User: The target is general secretion pathway protein GspF from a Gammaproteobacteria bacterium.

Target sequence: MMKRPATLEKYIDLVEQALFEVEELRFSVEFDEEFMEGALNFVDILEQQLTDLLSSLKEDRYEFGNEDLPFMTIVKGQSNLILPFKGLLNLINNTHRKGLETAAE

Starting minibinder: SPLYMSYWYPDEEFEEYFGPDFFRGSILVDESKEDLIDEVYSILLEPAINHGVELESEPDEFLGKPKYRFAFEGVPVSVLFDIVSRIRALVQ

In silico complex, binder last:
Amino acid sequence: MMKRPATLEKYIDLVEQALFEVEELRFSVEFDEEFMEGALNFVDILEQQLTDLLSSLKEDRYEFGNEDLPFMTIVKGQSNLILPFKGLLNLINNTHRKGLETAAE
Amino acid sequence: SPLYMSYWYPDEEFEEYFGPDFFRGSILVDESKEDLIDEVYSILLEPAINHGVELESEPDEFLGKPKYRFAFEGVPVSVLFDIVSRIRALVQ
Repeated sequence: MMKRPATLEKYIDLVEQALFEVEELRFSVEFDEEFMEGALNFVDILEQQLTDLLSSLKEDRYEFGNEDLPFMTIVKGQSNLILPFKGLLNLINNTHRKGLETAAE
Repeated sequence: SPLYMSYWYPDEEFEEYFGPDFFRGSILVDESKEDLIDEVYSILLEPAINHGVELESEPDEFLGKPKYRFAFEGVPVSVLFDIVSRIRALVQ
């Protein structure tokens, strides 16, 4: 498991990385629709949920919380074949629930 | 971040379904980071020449900012891990 970010800037970087992963997934869906048909059901939703999170972080409206982020429903429902960046999404969610990495934890 | 990387993560289910040489990825680098662009190209060039990995590169845009994008495919698992490890070492 990757280490949680120590700063808000690094957390924003993780969410931006996740949006890049969604862009690449969308490209795969458009290119190989027969294989990636399952992803058609969630790509738009995942993109919107990550965009909303990114906006909240950049606009200083974001609050850490004790519950899973909305996209975790998607993470739990998909195979690694269709959603290959679950590790990154888990890291973003763990950061939401546990806060930024500190020396004390 | 000056660099973003995406790749199909290798595991038994993925390799069984697609085969051992189907892994792919993309790397997105800030257009202004010329030295970093050169380093990424150098890392990808050897697999392209020696392992039949297909490599494409082009200008692109992400979140409203100019980038340079590398795309690679036809990558064996061991070569993918080597690429990923070397790219991560660049940006620590």

All structures and binding effects here are computed predictions that only experiments could confirm.

What happens with binder substitutions Tyr4 to Glu, Tyr7 to Phe and Leu28 to Arg?

Advisor: This variant is predicted to bind far more weakly, with no reliable placement on the target. Binder Tyr4 originally hydrogen-bonds to target Glu16 and, like binder Leu28, rests against target Phe20; position 7 has no steady contact. Glu4 probably repels the acidic surface, while Arg28 puts charge into a nonpolar contact.

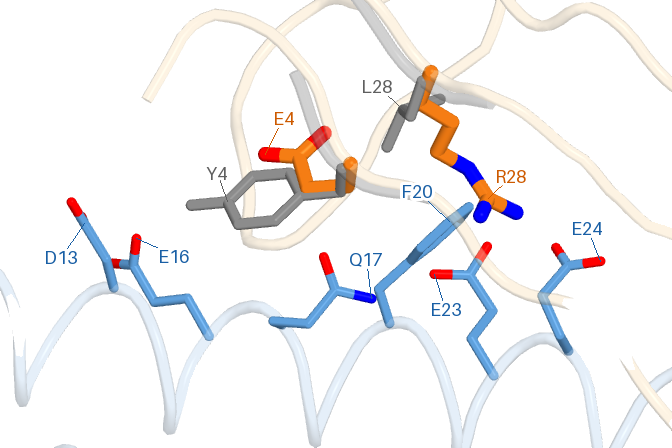
Tyr4 to Glu and Leu28 to Arg, overlaid on the earlier pose near target Glu16 and Phe20, with old side chains gray, new ones orange and target residues blue. These views use one predicted model apiece and draw its polar contacts as dashes; the text counts only contacts that most of the models share.

User: What about Asp11 to Ala, Glu13 to Met and Phe18 to Asp?

Advisor: They are predicted to destabilize the complex greatly, leaving its arrangement uncertain. Beforehand, binder Asp11 grazes target Asn80, Glu13 touches target Leu81, and Phe18 meets target Phe35. Replacing that aromatic partner with a carboxylate is a plausible cause.

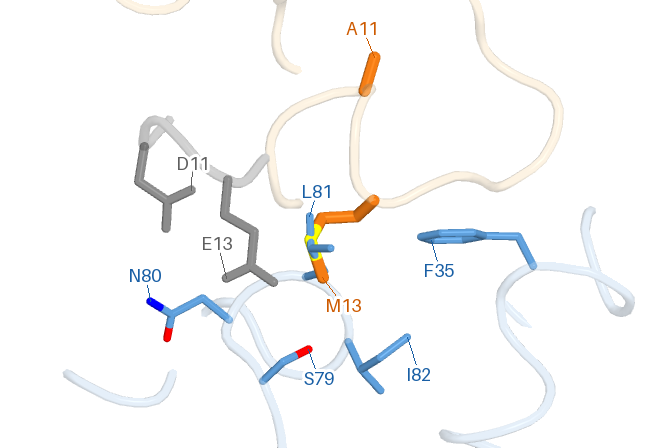
Glu13 to Met and Asp11 to Ala, overlaid on the earlier pose near target Asn80 and Leu81.

User: And Tyr4 to Arg with Asp21 to Asn?

Advisor: This variant is predicted to bind more tightly and becomes the running best. Arg4 keeps tyrosine's packing against target Glu16 and Phe20, forms salt bridges with target Asp13 and Glu16, and hydrogen-bonds to target Gln17 and the Asp13 backbone. Position 21 has no steady contact, so charge complementarity probably explains the gain, though other contacts also shift.

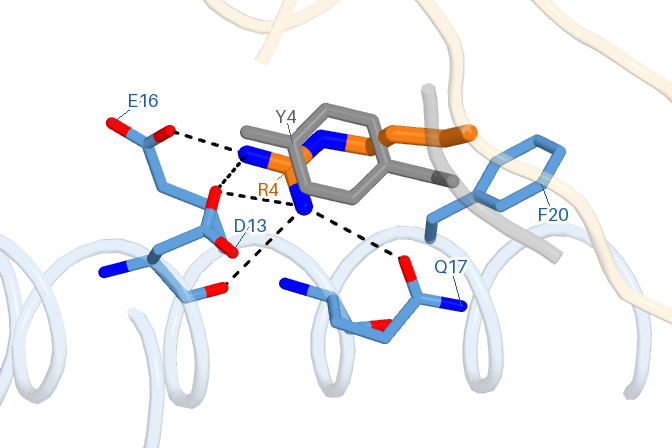
Tyr4 to Arg beside target Asp13, Glu16, Gln17 and Phe20.

User: How about Arg4 to Tyr, Glu13 to Leu and Phe62 to Val?

Advisor: Predicted binding is far weaker, and no dependable pose emerges. The reversion removes Arg4's salt bridges, valine shortens the side chain covering target Leu19 and Phe20, and position 13 changes beside target Leu81. Their effects cannot be separated.

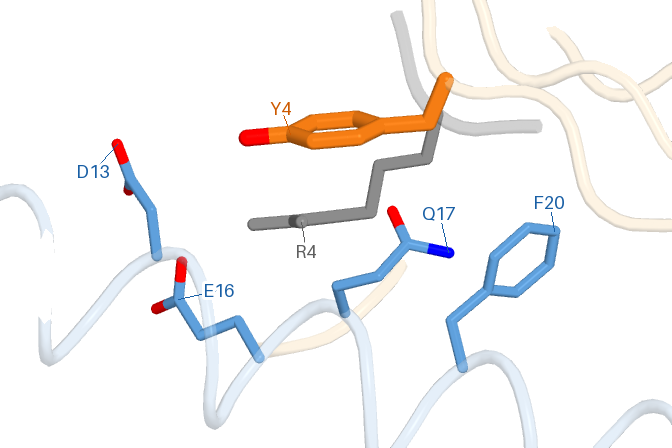
Arg4 to Tyr beside target Asp13, Glu16 and Phe20.

User: What do Asp60 to Thr and Val75 to Asn do?

Advisor: They are predicted to stabilize the complex, and both join the running best. Binder Asp60 sits near target Glu23, so neutral threonine probably relieves repulsion. Neither new residue makes a steady contact. Elsewhere, binder Arg69 gains packing against target Phe27, and binder Trp8 trades target Ser28 and Phe31 for Pro84.

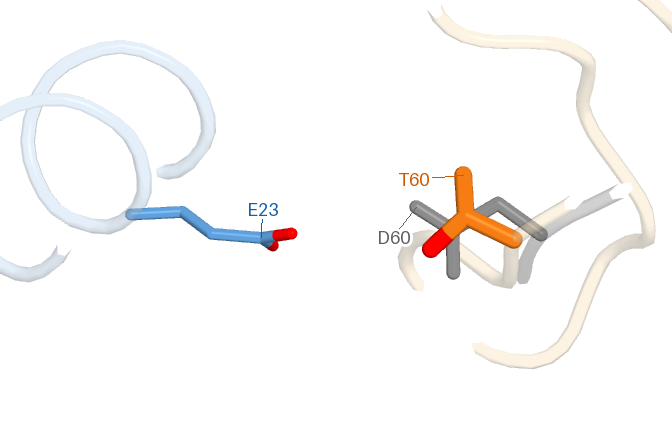
Asp60 to Thr near target Glu23.

User: And Ser26 to Ala with Ile27 to Val?

Advisor: Predicted binding is about the same, so neither is kept. Ala26 loses serine's hydrogen bond to target Glu24 but still lies against it, suggesting that bond is dispensable. Position 27 stays off the interface.

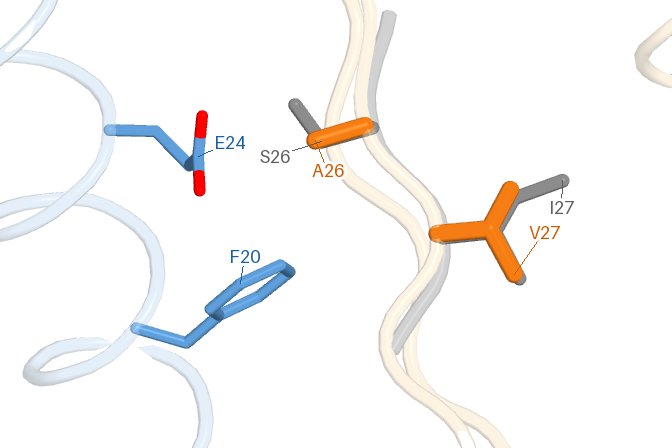
Ser26 to Ala and Ile27 to Val, with target Phe20 and Glu24.

User: What about Glu15 to Arg and Asn50 to Lys?

Advisor: The complex is predicted to be about as stable, and the running best stands. Neither helical position steadily touches the target before or after, so the added positive charge apparently finds no partner.

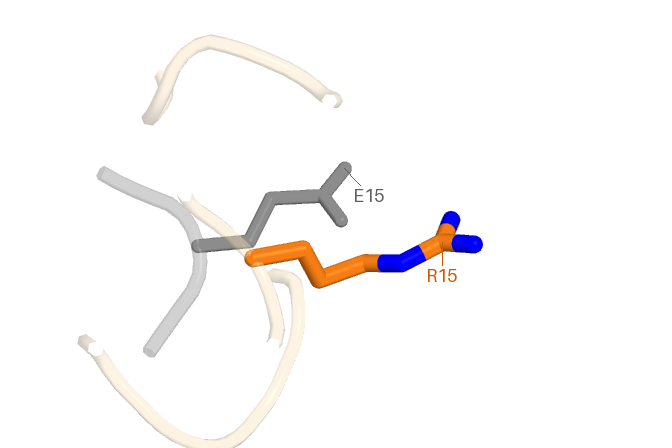
Glu15 to Arg, with no target residue close enough to draw.

User: How do Trp8 to Tyr and Ser26 to Ala fare?

Advisor: They leave predicted binding essentially unchanged and are set aside. Either aromatic ring at position 8 rests on target Pro84, and Ala26 again touches target Glu24 without the hydrogen bond.

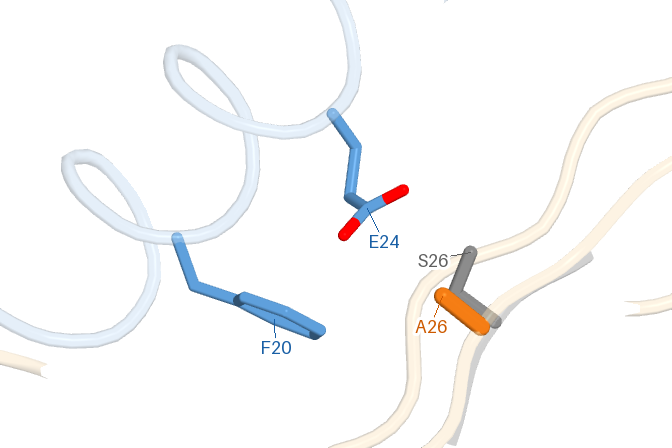
Ser26 to Ala near target Phe20 and Glu24.

User: And Met5 to Ala with Phe62 to Leu?

Advisor: This variant is predicted to bind more weakly. Position 5 keeps its backbone hydrogen bond to target Gln17. Leu62, on the third strand, still reaches target Phe20 but loses Leu19, suggesting that the larger ring is better at spanning both.

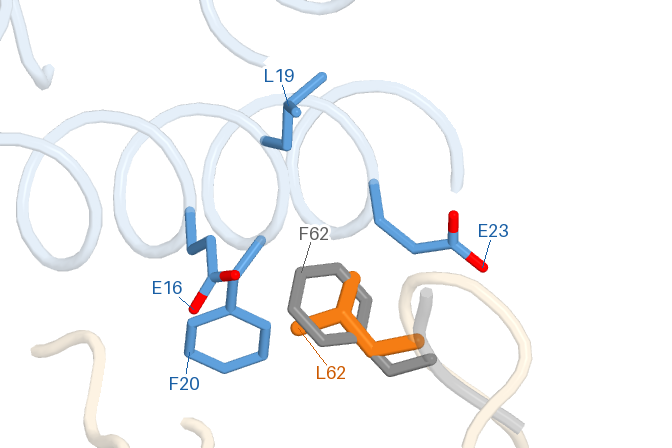
Phe62 to Leu beside target Leu19 and Phe20.

User: What about Trp8 to Tyr, Phe14 to Asp and Val79 to Leu?

Advisor: Little change in binding is predicted, and none is carried forward. Tyr8 holds on to target Pro84, while position 79 has no steady contact. Asp14 gives up target Leu81, and binder Pro20 replaces Tyr17 against target Phe35, so this edge seems adaptable.

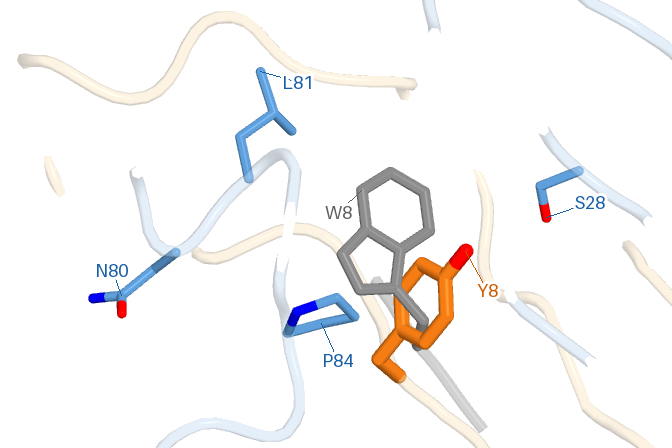
Trp8 to Tyr near target Leu81 and Pro84.

User: What follows from Phe14 to Glu, Ser26 to Arg and Arg69 to Trp?

Advisor: Together they are predicted to destabilize the complex severely. Glu14 still touches target Leu81. Trp69 keeps target Phe27 but loses the salt bridge to target Glu24. Arg26 forms its own bridge to that glutamate, which apparently cannot compensate.

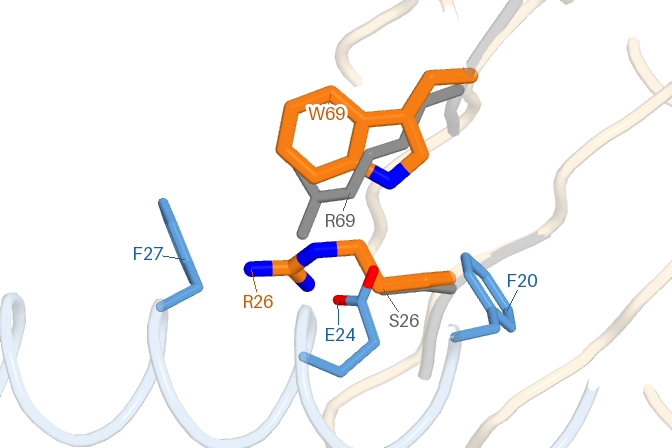
Ser26 to Arg and Arg69 to Trp beside target Glu24 and Phe27.

User: And Glu61 to Asn with Arg69 to Gln?

Advisor: Weaker binding is predicted. Gln69 hydrogen-bonds to target Glu24 but lacks arginine's salt bridge and its packing against target Phe27. Position 61 loses only a glancing contact with target Glu23, making position 69 the likelier cause.

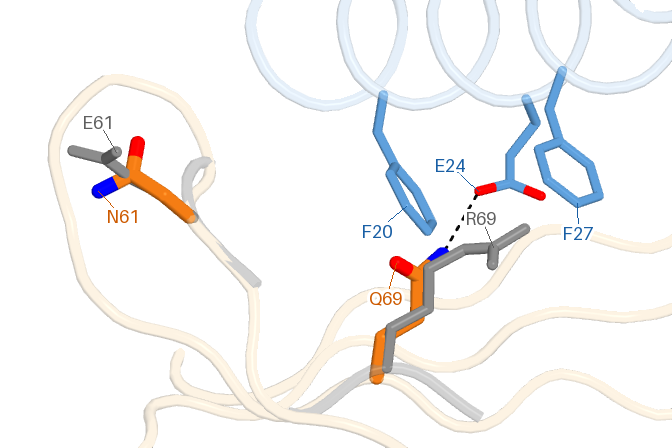
Arg69 to Gln and Glu61 to Asn, with target Glu24 and Phe27.

User: How about Phe18 to Tyr and Phe62 to Ile?

Advisor: The variant is predicted to bind much more weakly. Tyr18 leaves target Phe35 and Leu81 to hydrogen-bond with target Asp32. Ile62 leaves target Leu19 and Phe20 for Glu23, and binder Leu63 shifts off target Glu16 and Leu54. Trading nonpolar partners for acidic ones is probably costly.

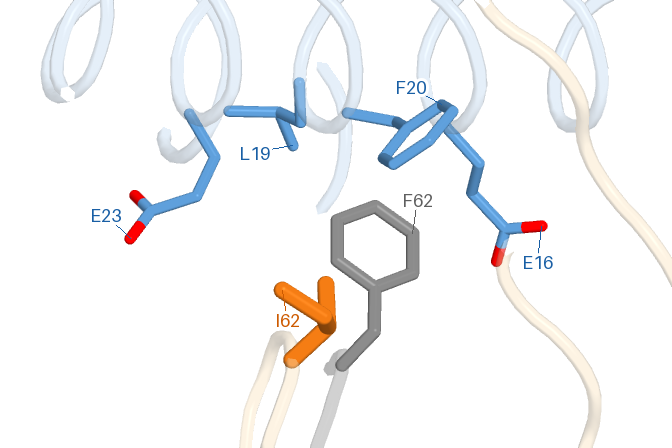
Phe62 to Ile near target Leu19, Phe20 and Glu23.

User: What about Tyr17 to Asp, Leu63 to Lys and Arg69 to Tyr?

Advisor: These are predicted to destabilize the complex greatly, with no trustworthy binding geometry. In the running best, Tyr17 meets target Phe35, Leu63 meets target Glu16 and Leu54, and Arg69 pairs with target Glu24. Charging the packing residues and neutralizing the arginine could each contribute.

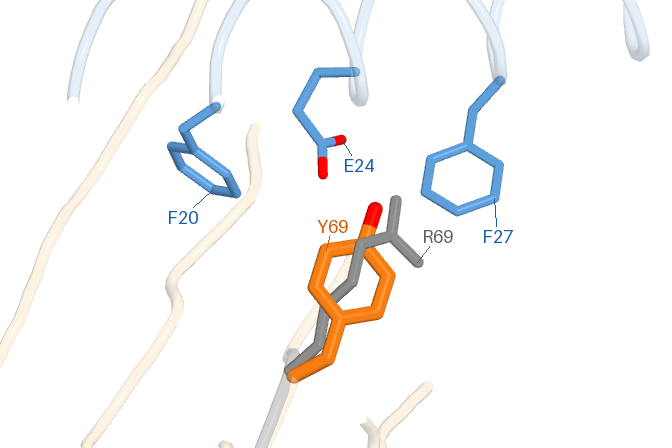
Arg69 to Tyr, overlaid on the earlier pose near target Glu24 and Phe27.

User: And Tyr17 to Phe, Arg24 to Gln and Phe62 to Gln?

Advisor: Binding is predicted to be far weaker. Phe17 loses target Phe35, while position 24 only brushes the target either way. Polar Gln62 keeps target Phe20 but exchanges Leu19 for Glu23, and binder Leu63 again loses its partners. A new salt bridge from binder Lys67 to target Glu24 apparently cannot offset the lost packing.

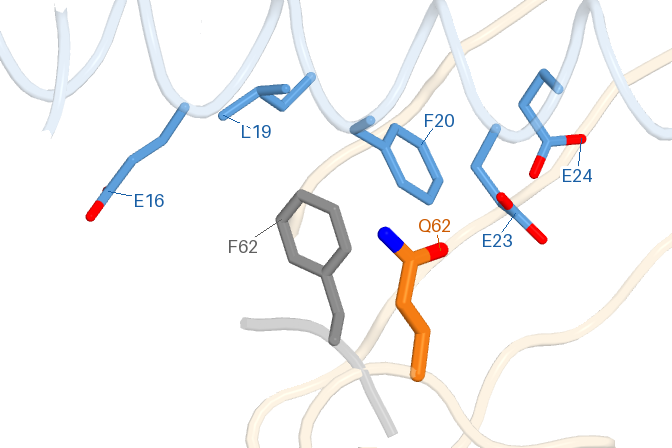
Phe62 to Gln near target Leu19, Phe20 and Glu23.

User: What do Ser6 to Asn and Trp8 to Met do?

Advisor: They are predicted to destabilize the complex. Asn6 keeps serine's hydrogen bond to target Glu21 and its contact with target Phe20, and adds packing. Met8 scarcely reaches target Pro84. Since tyrosine is tolerated at position 8, losing the ring may be responsible.

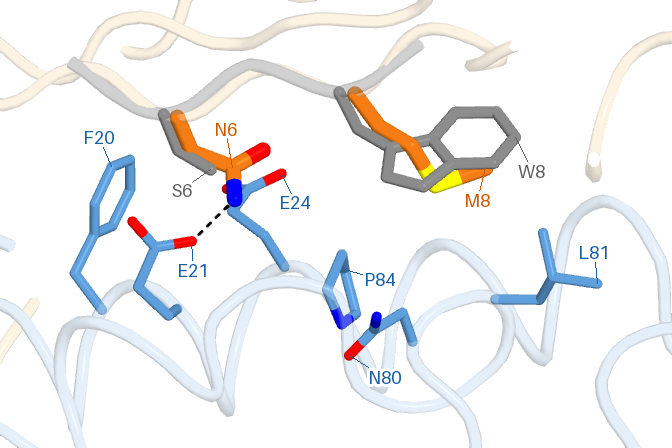
Ser6 to Asn and Trp8 to Met, with target Glu21 and Pro84.

User: And Ser26 to Ala, Glu73 to Arg and Ile87 to Val?

Advisor: This variant is predicted to bind more tightly and becomes the running best. Arg73 lies against target Phe31, whereas glutamate has no steady contact, and binder Arg24 settles onto target Ser28. Ala26 again loses the hydrogen bond to target Glu24, and position 87 stays off the interface. Earlier Ala26 variants change little, so Arg73 is the likeliest contributor, though no variant isolates it.

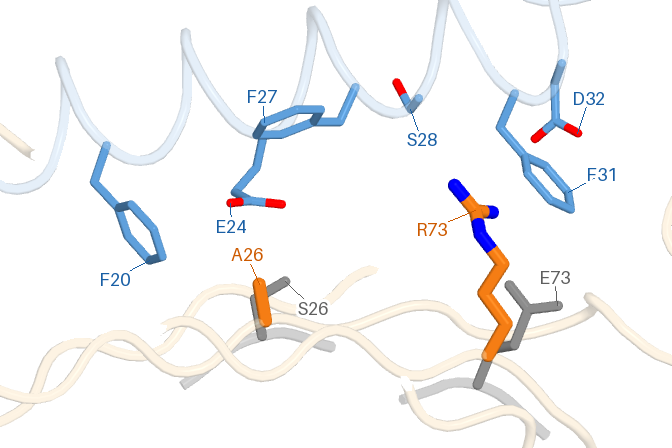
Ser26 to Ala and Glu73 to Arg, with target Glu24 and Phe31.

User: Which design is best overall?

Advisor: That variant, which is predicted to bind far more tightly than the start. It carries Tyr4 to Arg, Asp21 to Asn, Ser26 to Ala, Asp60 to Thr, Glu73 to Arg, Val75 to Asn and Ile87 to Val.

Final sequence: SPLRMSYWYPDEEFEEYFGPNFFRGAILVDESKEDLIDEVYSILLEPAINHGVELESEPTEFLGKPKYRFAFRGNPVSVLFDIVSRVRALVQ

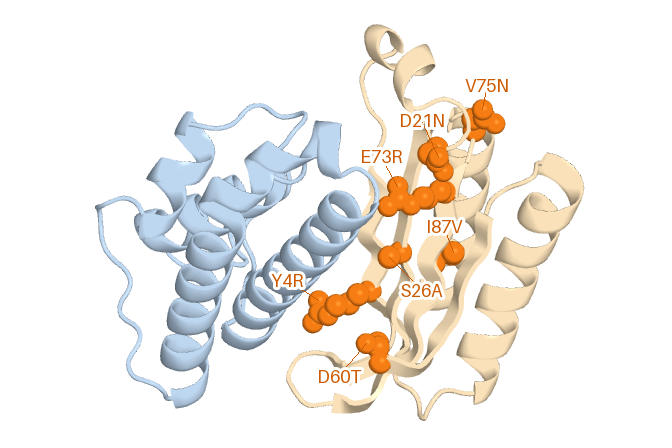
The final complex, with the target pale blue, the binder pale orange and substituted side chains as orange spheres.

User: What does this target want from a binder?

Advisor: The predictions favor pairing its acidic helical face with well-placed arginines while covering its nonpolar side chains. Binder Arg4 bridges target Asp13 and Glu16, Arg69 engages target Glu24 and Phe27, and Arg73 reaches target Phe31. For packing, they favor binder Phe62 across target Leu19 and Phe20, leucines at 28 and 63, an aromatic residue at 8 against target Pro84, and binder Tyr17 and Phe18 against target Phe35. Small residues suit binder positions 6 and 26, and a neutral one suits 60.

They disfavor acidic residues facing target carboxylates, charges at binder positions 17, 18, 28 and 63, and replacing Phe62 or Arg69. Every variant combines substitutions, so each single-position preference remains an inference.